Client: A tryptophan sits in a loop of my target, the cystatin-like cysteine protease inhibitor EPIC1 from Phytophthora, and I have an antibody Fv to aim at that region.

The target is MTFLRPILALLAATALVTTSAQVDGGYSKKEVTPEDMELLQKAQSNVSAYNSDVTSRICYLKVDSLETQVVSGENYKFHVSGCSVNSDNELGGCANQNCESSKYDIVIYSQSWTNTLEVTSITPVK

The starting heavy and light chains are VH: EVQLVESGGGLVQPGGSLRLSCAASEFTISDYYMSWVRQAPGKGLEWVSVIVDAETKYYADSVKGRFTISRDSSKNTLYLQMNSLRAEDTAVYYCARMTAWGGLDYWGQGTLVTVSS VL: DIQMTQPPSPLFASVGDRVTITCRASQSISRFFAWYQQKPGKAPKLLIYKASSLQSGVPSRFSGSGSETEFTLTISSLQPDDFATYYCQQSYSPPGTFGQGTKVEIK

A model of the two together, with the target as the first chain:
């Protein structure tokens, strides 16, 4: 009985401190929330948010999972099923649900206090 | 053209209070993160505060607990409530609009706050 | 608590000179870095954001370089309009901090 509160306080402090592992930028699994889906849509559908090195153009059918990595903000690695597209107007959620799908990893960098989103890579995955 | 117009500066005694206003035009203030930056006479720039939303606000250590940033979307206006003013708070106060990566792309003309006995 | 350090003022230069101003951060700040120009009695003007991106309407003789801890503003050929004070700024840690400024004066 008397043990419960100190552990909860420690876990809360640990959660605050560890908002994931404090050491380096290892990725941790995260439950996909509506806010995460909004972040994905805002960044991935907007070619102006793309790093100049990112040449892949896809639309996504489904987000299979999400991992996050703490840096000077946050990296979001979305594991998606999606399709290659030929035009920037087709980015974001796929309009054509019957396209030939593949797996992709989309990495988005976010720093919330400066309203910064950047799509840093889009890579096909087996 | 984007415009920011500060007002509410003036002379105030140490320990006093003042509220600065920044009226925005040609953009919706709630669509951007907004900042206050000050410059003491003959000195450099000091970033004072940033507002992200109603719950998320940042302050320089020198003003924490004394200054409050806020906005009123219906009036398209940013505010800085300054309490417990000190001589060191004497400066021109600029309001500025933040762009991605934290650059301040538009600035007002500034309003002078003088804290003196 | 990120300190931004610039060279002391003034920096003397002549029209046509290549001018560089270096700014050092006390820790890595990635590309969360900007340069501003300020003339007496005026508000600062954004020149460079994201360390190296030129703000719209800024002359192409201005450029920025660097990342992490060391950043440089370059004016390829100084013009009379470029005599001013230049501030660096980090936006990695909120609310952010400015360097102390470097005034470019006529030699």
């Amino acid at each position: 009985m008397t043990f419960l509160r100190p552990i909860l306080a420690l876990l809360a402090a640990t959660a605050l401190v560890t908002t994931s592992a404090q050491v380096d930028g290892g990725y941790s699994k995260k439950e996909v929330t509506p806010e995460d889906m909004e972040l994905l849509q805002k960044a991935q559908s907007n070619v102006s948010a793309y790093n100049s090195d990112v040449t892949s153009r896809i639309c996504y059918l489904k987000v299979d999972s999400l991992e996050t990595q703490v840096v000077s903000g946050e990296n979001y690695k979305f594991h998606v099923s999606g399709c290659s597209v030929n035009s920037d107007n087709e980015l974001g959620g796929c309009a054509n649900q019957n396209c030939e799908s593949s797996k992709y990893d989309i990495v988005i960098y976010s720093q919330s206090w400066t309203n910064t989103l950047e799509v840093t890579s889009i890579t096909p995955v087996k | 053209e984007v415009q920011l117009v500060e007002s509410g500066g003036g002379l105030v005694q140490p320990g006093g209070s003042l509220r600065l206003s920044c009226a925005a035009s040609e953009f919706t203030i709630s669509d951007y993160y907004m900042s206050w930056v000050r410059q003491a006479p003959g000195k450099g720039l000091e970033w004072v505060s940033v507002i992200v939303d109603a719950e998320t606000k940042y302050y320089a250590d020198s003003v924490k607990g004394r200054f409050t940033i806020s906005r009123d979307s219906s009036k398209n206006t940013l505010y800085l409530q300054m309490n417990s003013l000190r001589a060191e708070d004497t400066a021109v106060y600029y309001c500025a609009r933040m762009t991605a990566w934290g650059g301040l792309d538009y600035w007002g003309q500034g309003t002078l706050v003088t804290v003196s006995s | 608590d990120i300190q931004m350090t610039q060279p002391p003022s003034p920096l003397f230069a002549s029209v046509g000179d290549r001018v560089t101003i270096t700014c050092r951060a006390s820790q890595s700040i990635s590309r969360f870095f900007a340069w501003y120009q300020q003339k007496p009695g005026k508000a600062p003007k954004l020149l460079i954001y994201k360390a190296s991106s030129l703000q719209s309407g800024v002359p192409s003789r201005f450029s920025g370089s660097g990342s992490e801890t060391e950043f440089t503003l370059t004016i390829s050929s100084l013009q009379p309009d470029d005599f001013a004070t230049y501030y660096c700024q980090q936006s990695y840690s909120p609310p952010g901090t400015f360097g102390q400024g470097t005034k470019v004066e006529i030699k």

Consultant: All structures and binding effects here are computed, not measured. Numbering runs sequentially along each chain. Antibody residues are marked heavy or light, and the parent is the best design so far.

Client: Does heavy p.Ala100Pro gain or lose affinity against the start?

Consultant: It gains predicted affinity and becomes the parent. The start has no reliable pose, whereas this design docks with heavy Pro100, in CDR-H3, against target Asn115. Proline restricts the backbone, so it may hold the loop in a suitable shape.

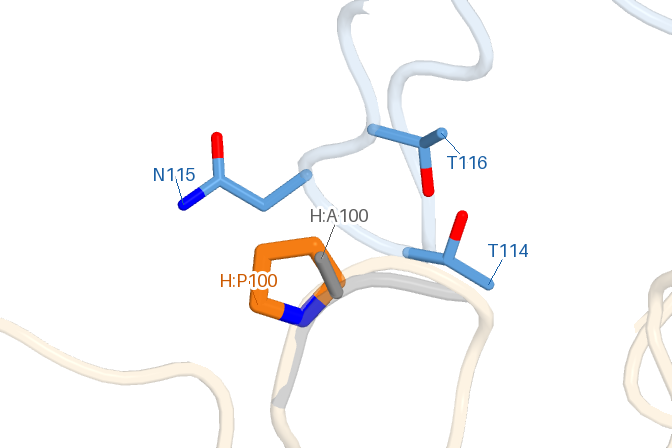
Heavy p.Ala100Pro by target Thr114, Asn115 and Thr116, with the old side chain gray, the new one orange and the target blue. Dashes in these pictures mark polar contacts in a single prediction; the text follows the consensus of the predictions, so the two can differ.

Client: Summarise the consequence of heavy p.Val52Phe.

Consultant: Predicted binding is greatly reduced. Heavy Val52 in CDR-H2 only grazes target Trp113, and with phenylalanine no dependable pose emerges. The ring may be too large for the space beside the tryptophan.

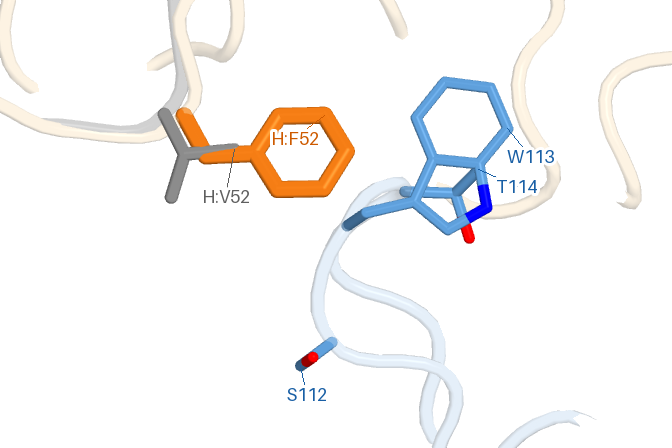
Heavy p.Val52Phe on the parent's pose, near target Ser112, Trp113 and Thr114.

Client: Which way does heavy p.Pro100Asn + heavy p.Trp101Phe + light p.Phe32His push binding?

Consultant: Sharply downward in the model, with no settled pose. In the parent, heavy Pro100 meets target Asn115, while heavy Trp101 lies against target Thr116 and Glu118 and hydrogen-bonds to that threonine through the backbone. Light Phe32 in CDR-L1 covers target Tyr109, Gln111, Thr114 and Thr116. All three change together, so the blame can't be assigned.

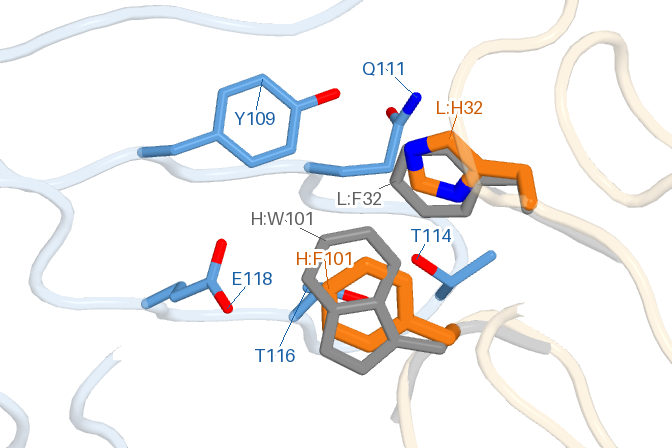
Light p.Phe32His and heavy p.Trp101Phe on the parent's pose, by target Tyr109, Gln111, Thr114, Thr116 and Glu118.

Client: Is affinity gained or lost with light p.Phe32Met?

Consultant: Lost, by prediction, and the docking turns uncertain. Methionine is hydrophobic too, but a flexible chain probably replaces a flat ring poorly on the patch around target Tyr109 and Gln111.

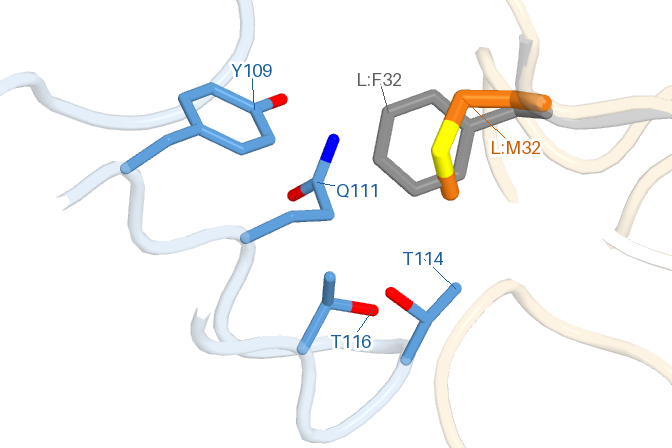
Light p.Phe32Met on the parent's pose, by target Tyr109, Gln111, Thr114 and Thr116.

Client: What does light p.Phe32Leu + light p.Pro94Val do to binding?

Consultant: It greatly reduces modelled binding and leaves no trustworthy pose. Leucine removes that same ring, and valine replaces a CDR-L3 proline resting on target Trp113. Either loss could matter.

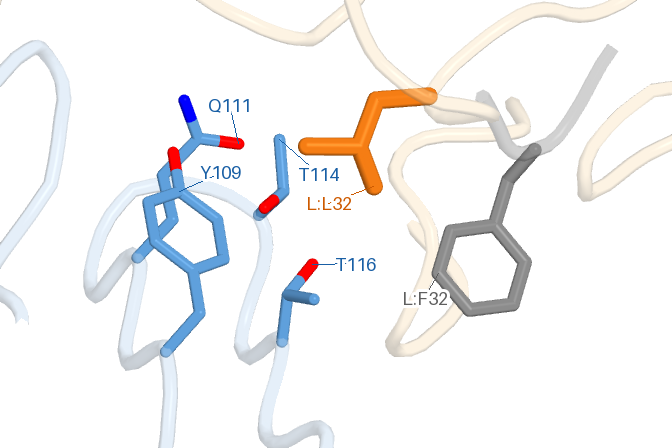
Light p.Phe32Leu beside target Tyr109, Gln111, Thr114 and Thr116.

Client: In which direction does heavy p.Trp101Tyr take it?

Consultant: Far downward in the prediction, without a convincing pose. Tyrosine could in principle keep the backbone hydrogen bond, so I infer that the broader indole is needed across target Thr116 and Glu118.

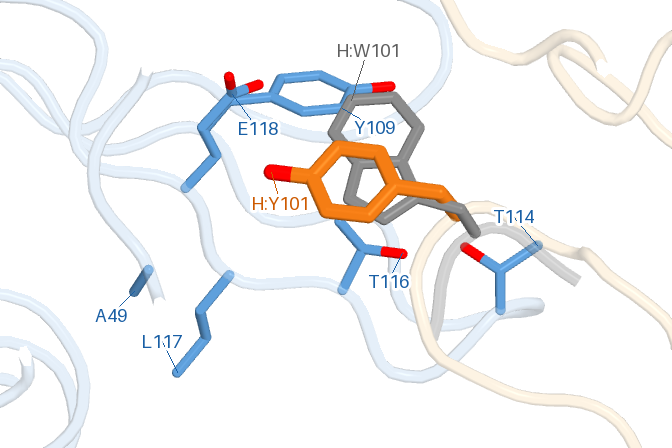
Heavy p.Trp101Tyr among target Ala49, Tyr109, Thr114, Thr116, Leu117 and Glu118.

Client: Does heavy p.Val50Ile + heavy p.Met98Gln + light p.Phe32Met gain or lose affinity?

Consultant: It loses predicted affinity and docks unreliably. In the parent, heavy Val50 brushes target Trp113, and heavy Met98 lies against target Trp113 and Thr114. The light methionine gives a similar drop alone, so this says little about the heavy substitutions.

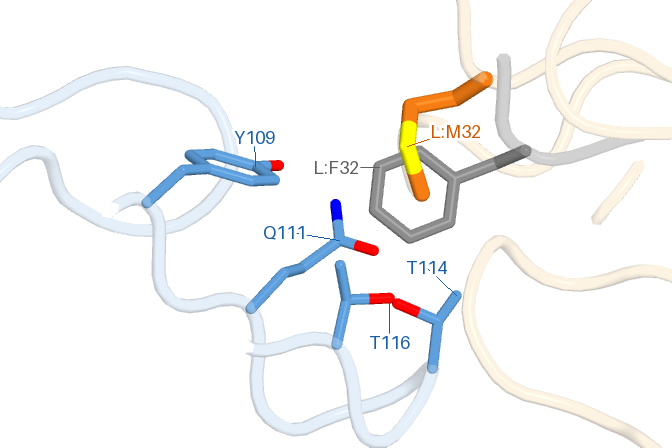
Light p.Phe32Met near target Tyr109, Gln111, Thr114 and Thr116.

Client: Sum up light p.Pro95Leu.

Consultant: Predicted binding is essentially unaltered, so the parent stays. Proline and leucine both just skim target Trp113, which suggests that this CDR-L3 position is peripheral.

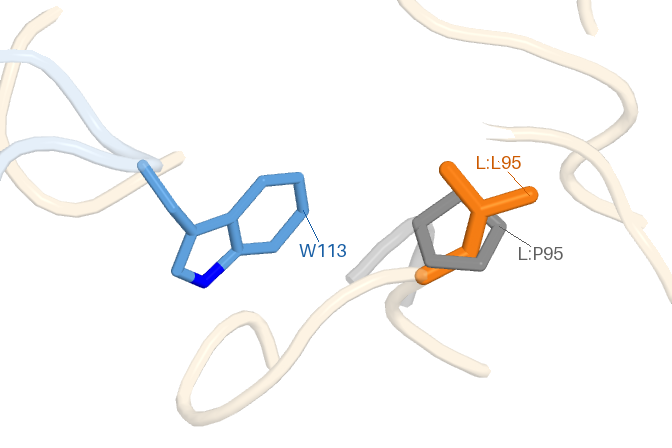
Light p.Pro95Leu by target Trp113, with the parent laid onto the new pose.

Client: Where does heavy p.Tyr33Gln + light p.Ser91Thr move binding?

Consultant: Downward in the model, with no clear pose. Heavy Tyr33 in CDR-H1 hydrogen-bonds to the backbone of target Ser112 and lines target Trp113, Thr114 and Asn115. Glutamine lacks its broad face, while threonine adds a methyl where light Ser91 already meets target Trp113. Both are plausible costs.

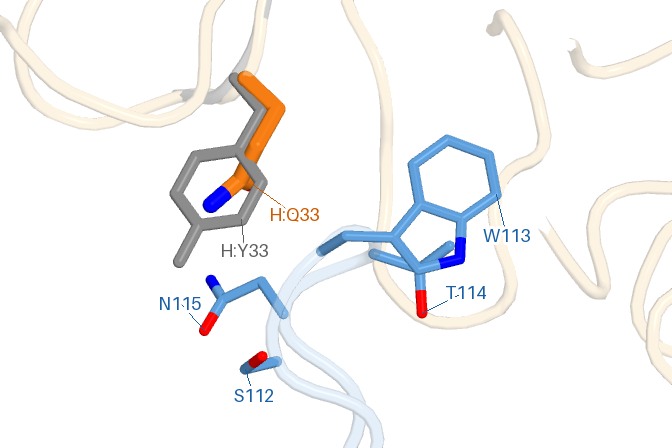
Heavy p.Tyr33Gln on the parent's pose, by target Ser112, Trp113, Thr114 and Asn115.

Client: Is heavy p.Val52Ile + heavy p.Gly102Arg + light p.Ser93Asp a gain or a loss?

Consultant: A large predicted loss, and the pose is no longer dependable. The original contacts are faint: heavy Val52 and light Ser93 with target Trp113, heavy Gly102 with target Thr114. Arginine in place of glycine could crowd the interface or distort CDR-H3, but it isn't tested alone.

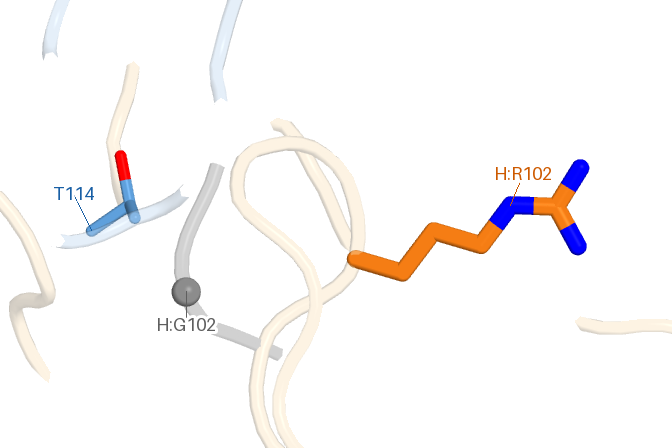
Heavy p.Gly102Arg on the parent's pose, near target Thr114.

Client: What is the consequence of heavy p.Tyr33Phe + light p.Phe32His + light p.Ser93Glu?

Consultant: Modelled binding is about unaltered, and the parent stays. Heavy Phe33 keeps the packing but loses the hydrogen bond to target Ser112. Light His32 hydrogen-bonds to target Tyr109 and Gln111, though it no longer packs against the threonines. Light Glu93 grazes target Ser72 and Trp113, and light Tyr92 loses its backbone bond to that tryptophan. Gains and losses may cancel.

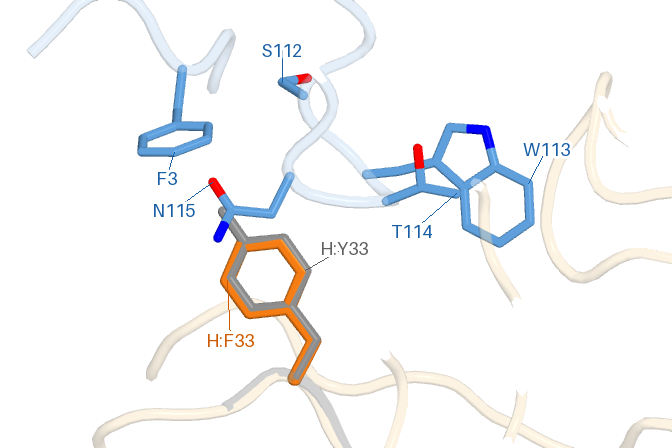
Heavy p.Tyr33Phe by target Phe3, Ser112, Trp113, Thr114 and Asn115, with the parent laid onto the new pose.

Client: Which way does light p.Ser91Leu push it?

Consultant: Steeply downward, by prediction, with no reliable docking. The small serine already sits against target Trp113, so leucine probably doesn't fit.

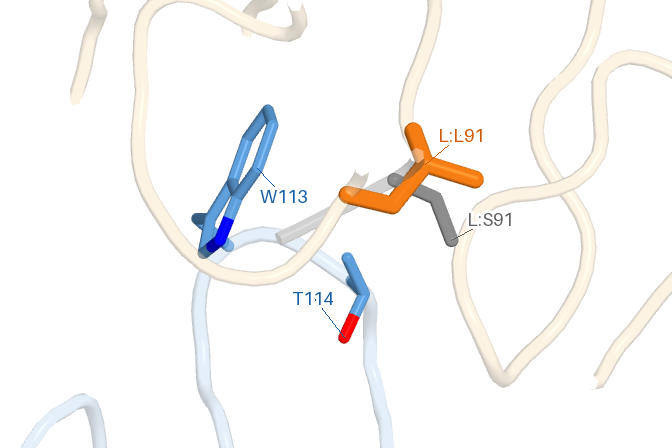
Light p.Ser91Leu beside target Trp113 and Thr114.

Client: Does affinity rise or fall with light p.Phe32Ile + light p.Pro94Glu + light p.Gly96Val?

Consultant: Predicted affinity falls a long way, and no firm pose remains. Light position 32 loses its ring again, a charge replaces the proline against target Trp113, and valine adds bulk where glycine just reaches that tryptophan. Their effects can't be separated.

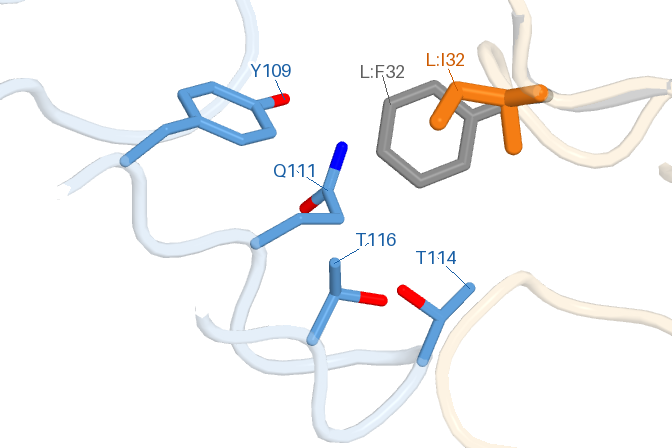
Light p.Phe32Ile on the parent's pose, by target Tyr109, Gln111, Thr114 and Thr116.

Client: Summarise light p.Phe32His + light p.Tyr92Gly.

Consultant: Predicted binding is greatly enhanced, and this becomes the parent. Light His32 hydrogen-bonds to target Tyr109 and Gln111 while packing on them and on target Thr116, so it offers a flat ring with polar atoms to a polar patch. Light Tyr92 had lain against target Ser72, with a backbone bond to target Trp113. Glycine makes a backbone bond to target Gln111 instead. Histidine brings no net gain in its earlier combinations, so glycine may let the loop settle around it, but the credit belongs to the pair.

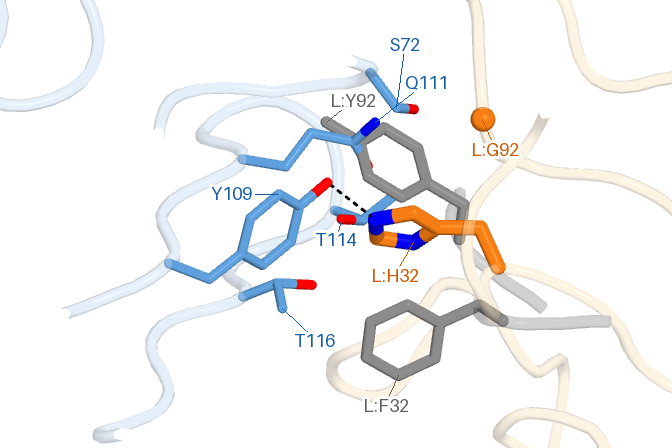
Light p.Phe32His and light p.Tyr92Gly among target Ser72, Tyr109, Gln111, Thr114 and Thr116.

Client: In which direction does light p.Ser30Asn + light p.Phe33Leu + light p.Ser93Tyr move binding?

Consultant: Upward in the model, making it the new parent. Light Ser93 only brushed target Trp113, whereas tyrosine lies against target Ser72, perhaps replacing the contact given up with light Tyr92. Light Asn30 keeps the serine's faint touch on target Ser72 and also grazes target Tyr109. Light position 33 has no steady contact before or after. The tyrosine is the likeliest contributor, though it isn't isolated.

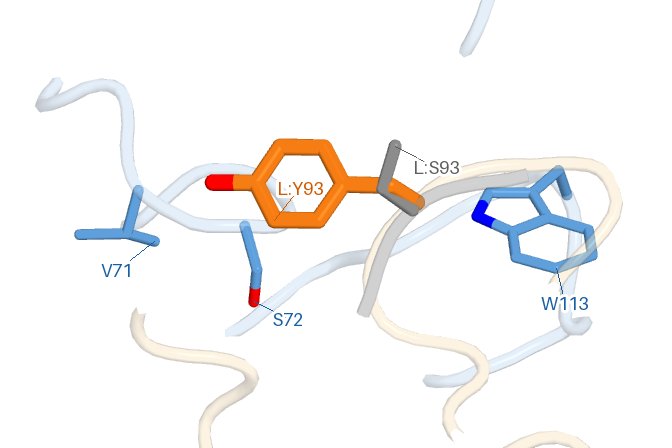
Light p.Ser93Tyr near target Val71, Ser72 and Trp113.

Client: Does heavy p.Val52Pro + heavy p.Thr99Glu gain or lose affinity?

Consultant: It loses predicted affinity. In this parent heavy Val52 packs against target Trp113, and proline hardly reaches it. Heavy position 99 skims target Thr114 with either side chain. The thinner packing may explain the drop, although the added charge could contribute.

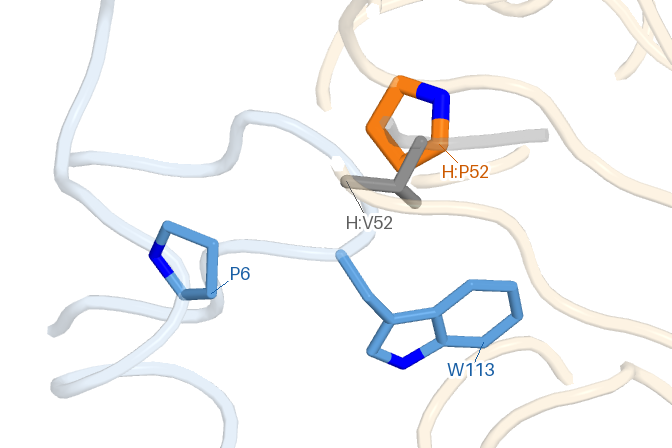
Heavy p.Val52Pro with target Pro6 and Trp113.

Client: Which design is best overall?

Consultant: The one carrying heavy p.Ala100Pro + light p.Ser30Asn + light p.Phe32His + light p.Phe33Leu + light p.Tyr92Gly + light p.Ser93Tyr. It is predicted to bind far better than the start, with a moderately confident interface.

Its sequences are VH: EVQLVESGGGLVQPGGSLRLSCAASEFTISDYYMSWVRQAPGKGLEWVSVIVDAETKYYADSVKGRFTISRDSSKNTLYLQMNSLRAEDTAVYYCARMTPWGGLDYWGQGTLVTVSS VL: DIQMTQPPSPLFASVGDRVTITCRASQSINRHLAWYQQKPGKAPKLLIYKASSLQSGVPSRFSGSGSETEFTLTISSLQPDDFATYYCQQSGYPPGTFGQGTKVEIK

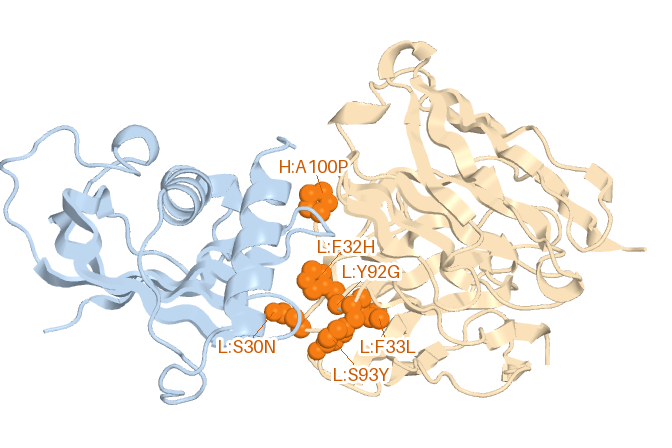
The final complex, target pale blue and antibody pale orange, with side chains that differ from the start as orange spheres.

Client: So what does this target want from a binder?

Consultant: The predictions favor a snug enclosure for target Trp113, formed by heavy Tyr33, Val50, Val52 and Tyr58 with light Ser91 and Pro94. Heavy Tyr33 also bonds to the backbone of target Ser112, and further along that loop heavy Met98 meets target Thr114 and heavy Pro100 meets target Asn115.

On the neighbouring strands, they favor heavy Trp101 across target Tyr109, Thr116 and Glu118, with light Arg31 and Lys50 forming salt bridges to that glutamate. Target Tyr109 and Gln111 suit the polar ring of light His32 paired with light Gly92, while light Tyr93 covers target Ser72.

They argue against bulky side chains at heavy 52 or light 91, a smaller ring at heavy 101, and non-aromatic replacements at light 32.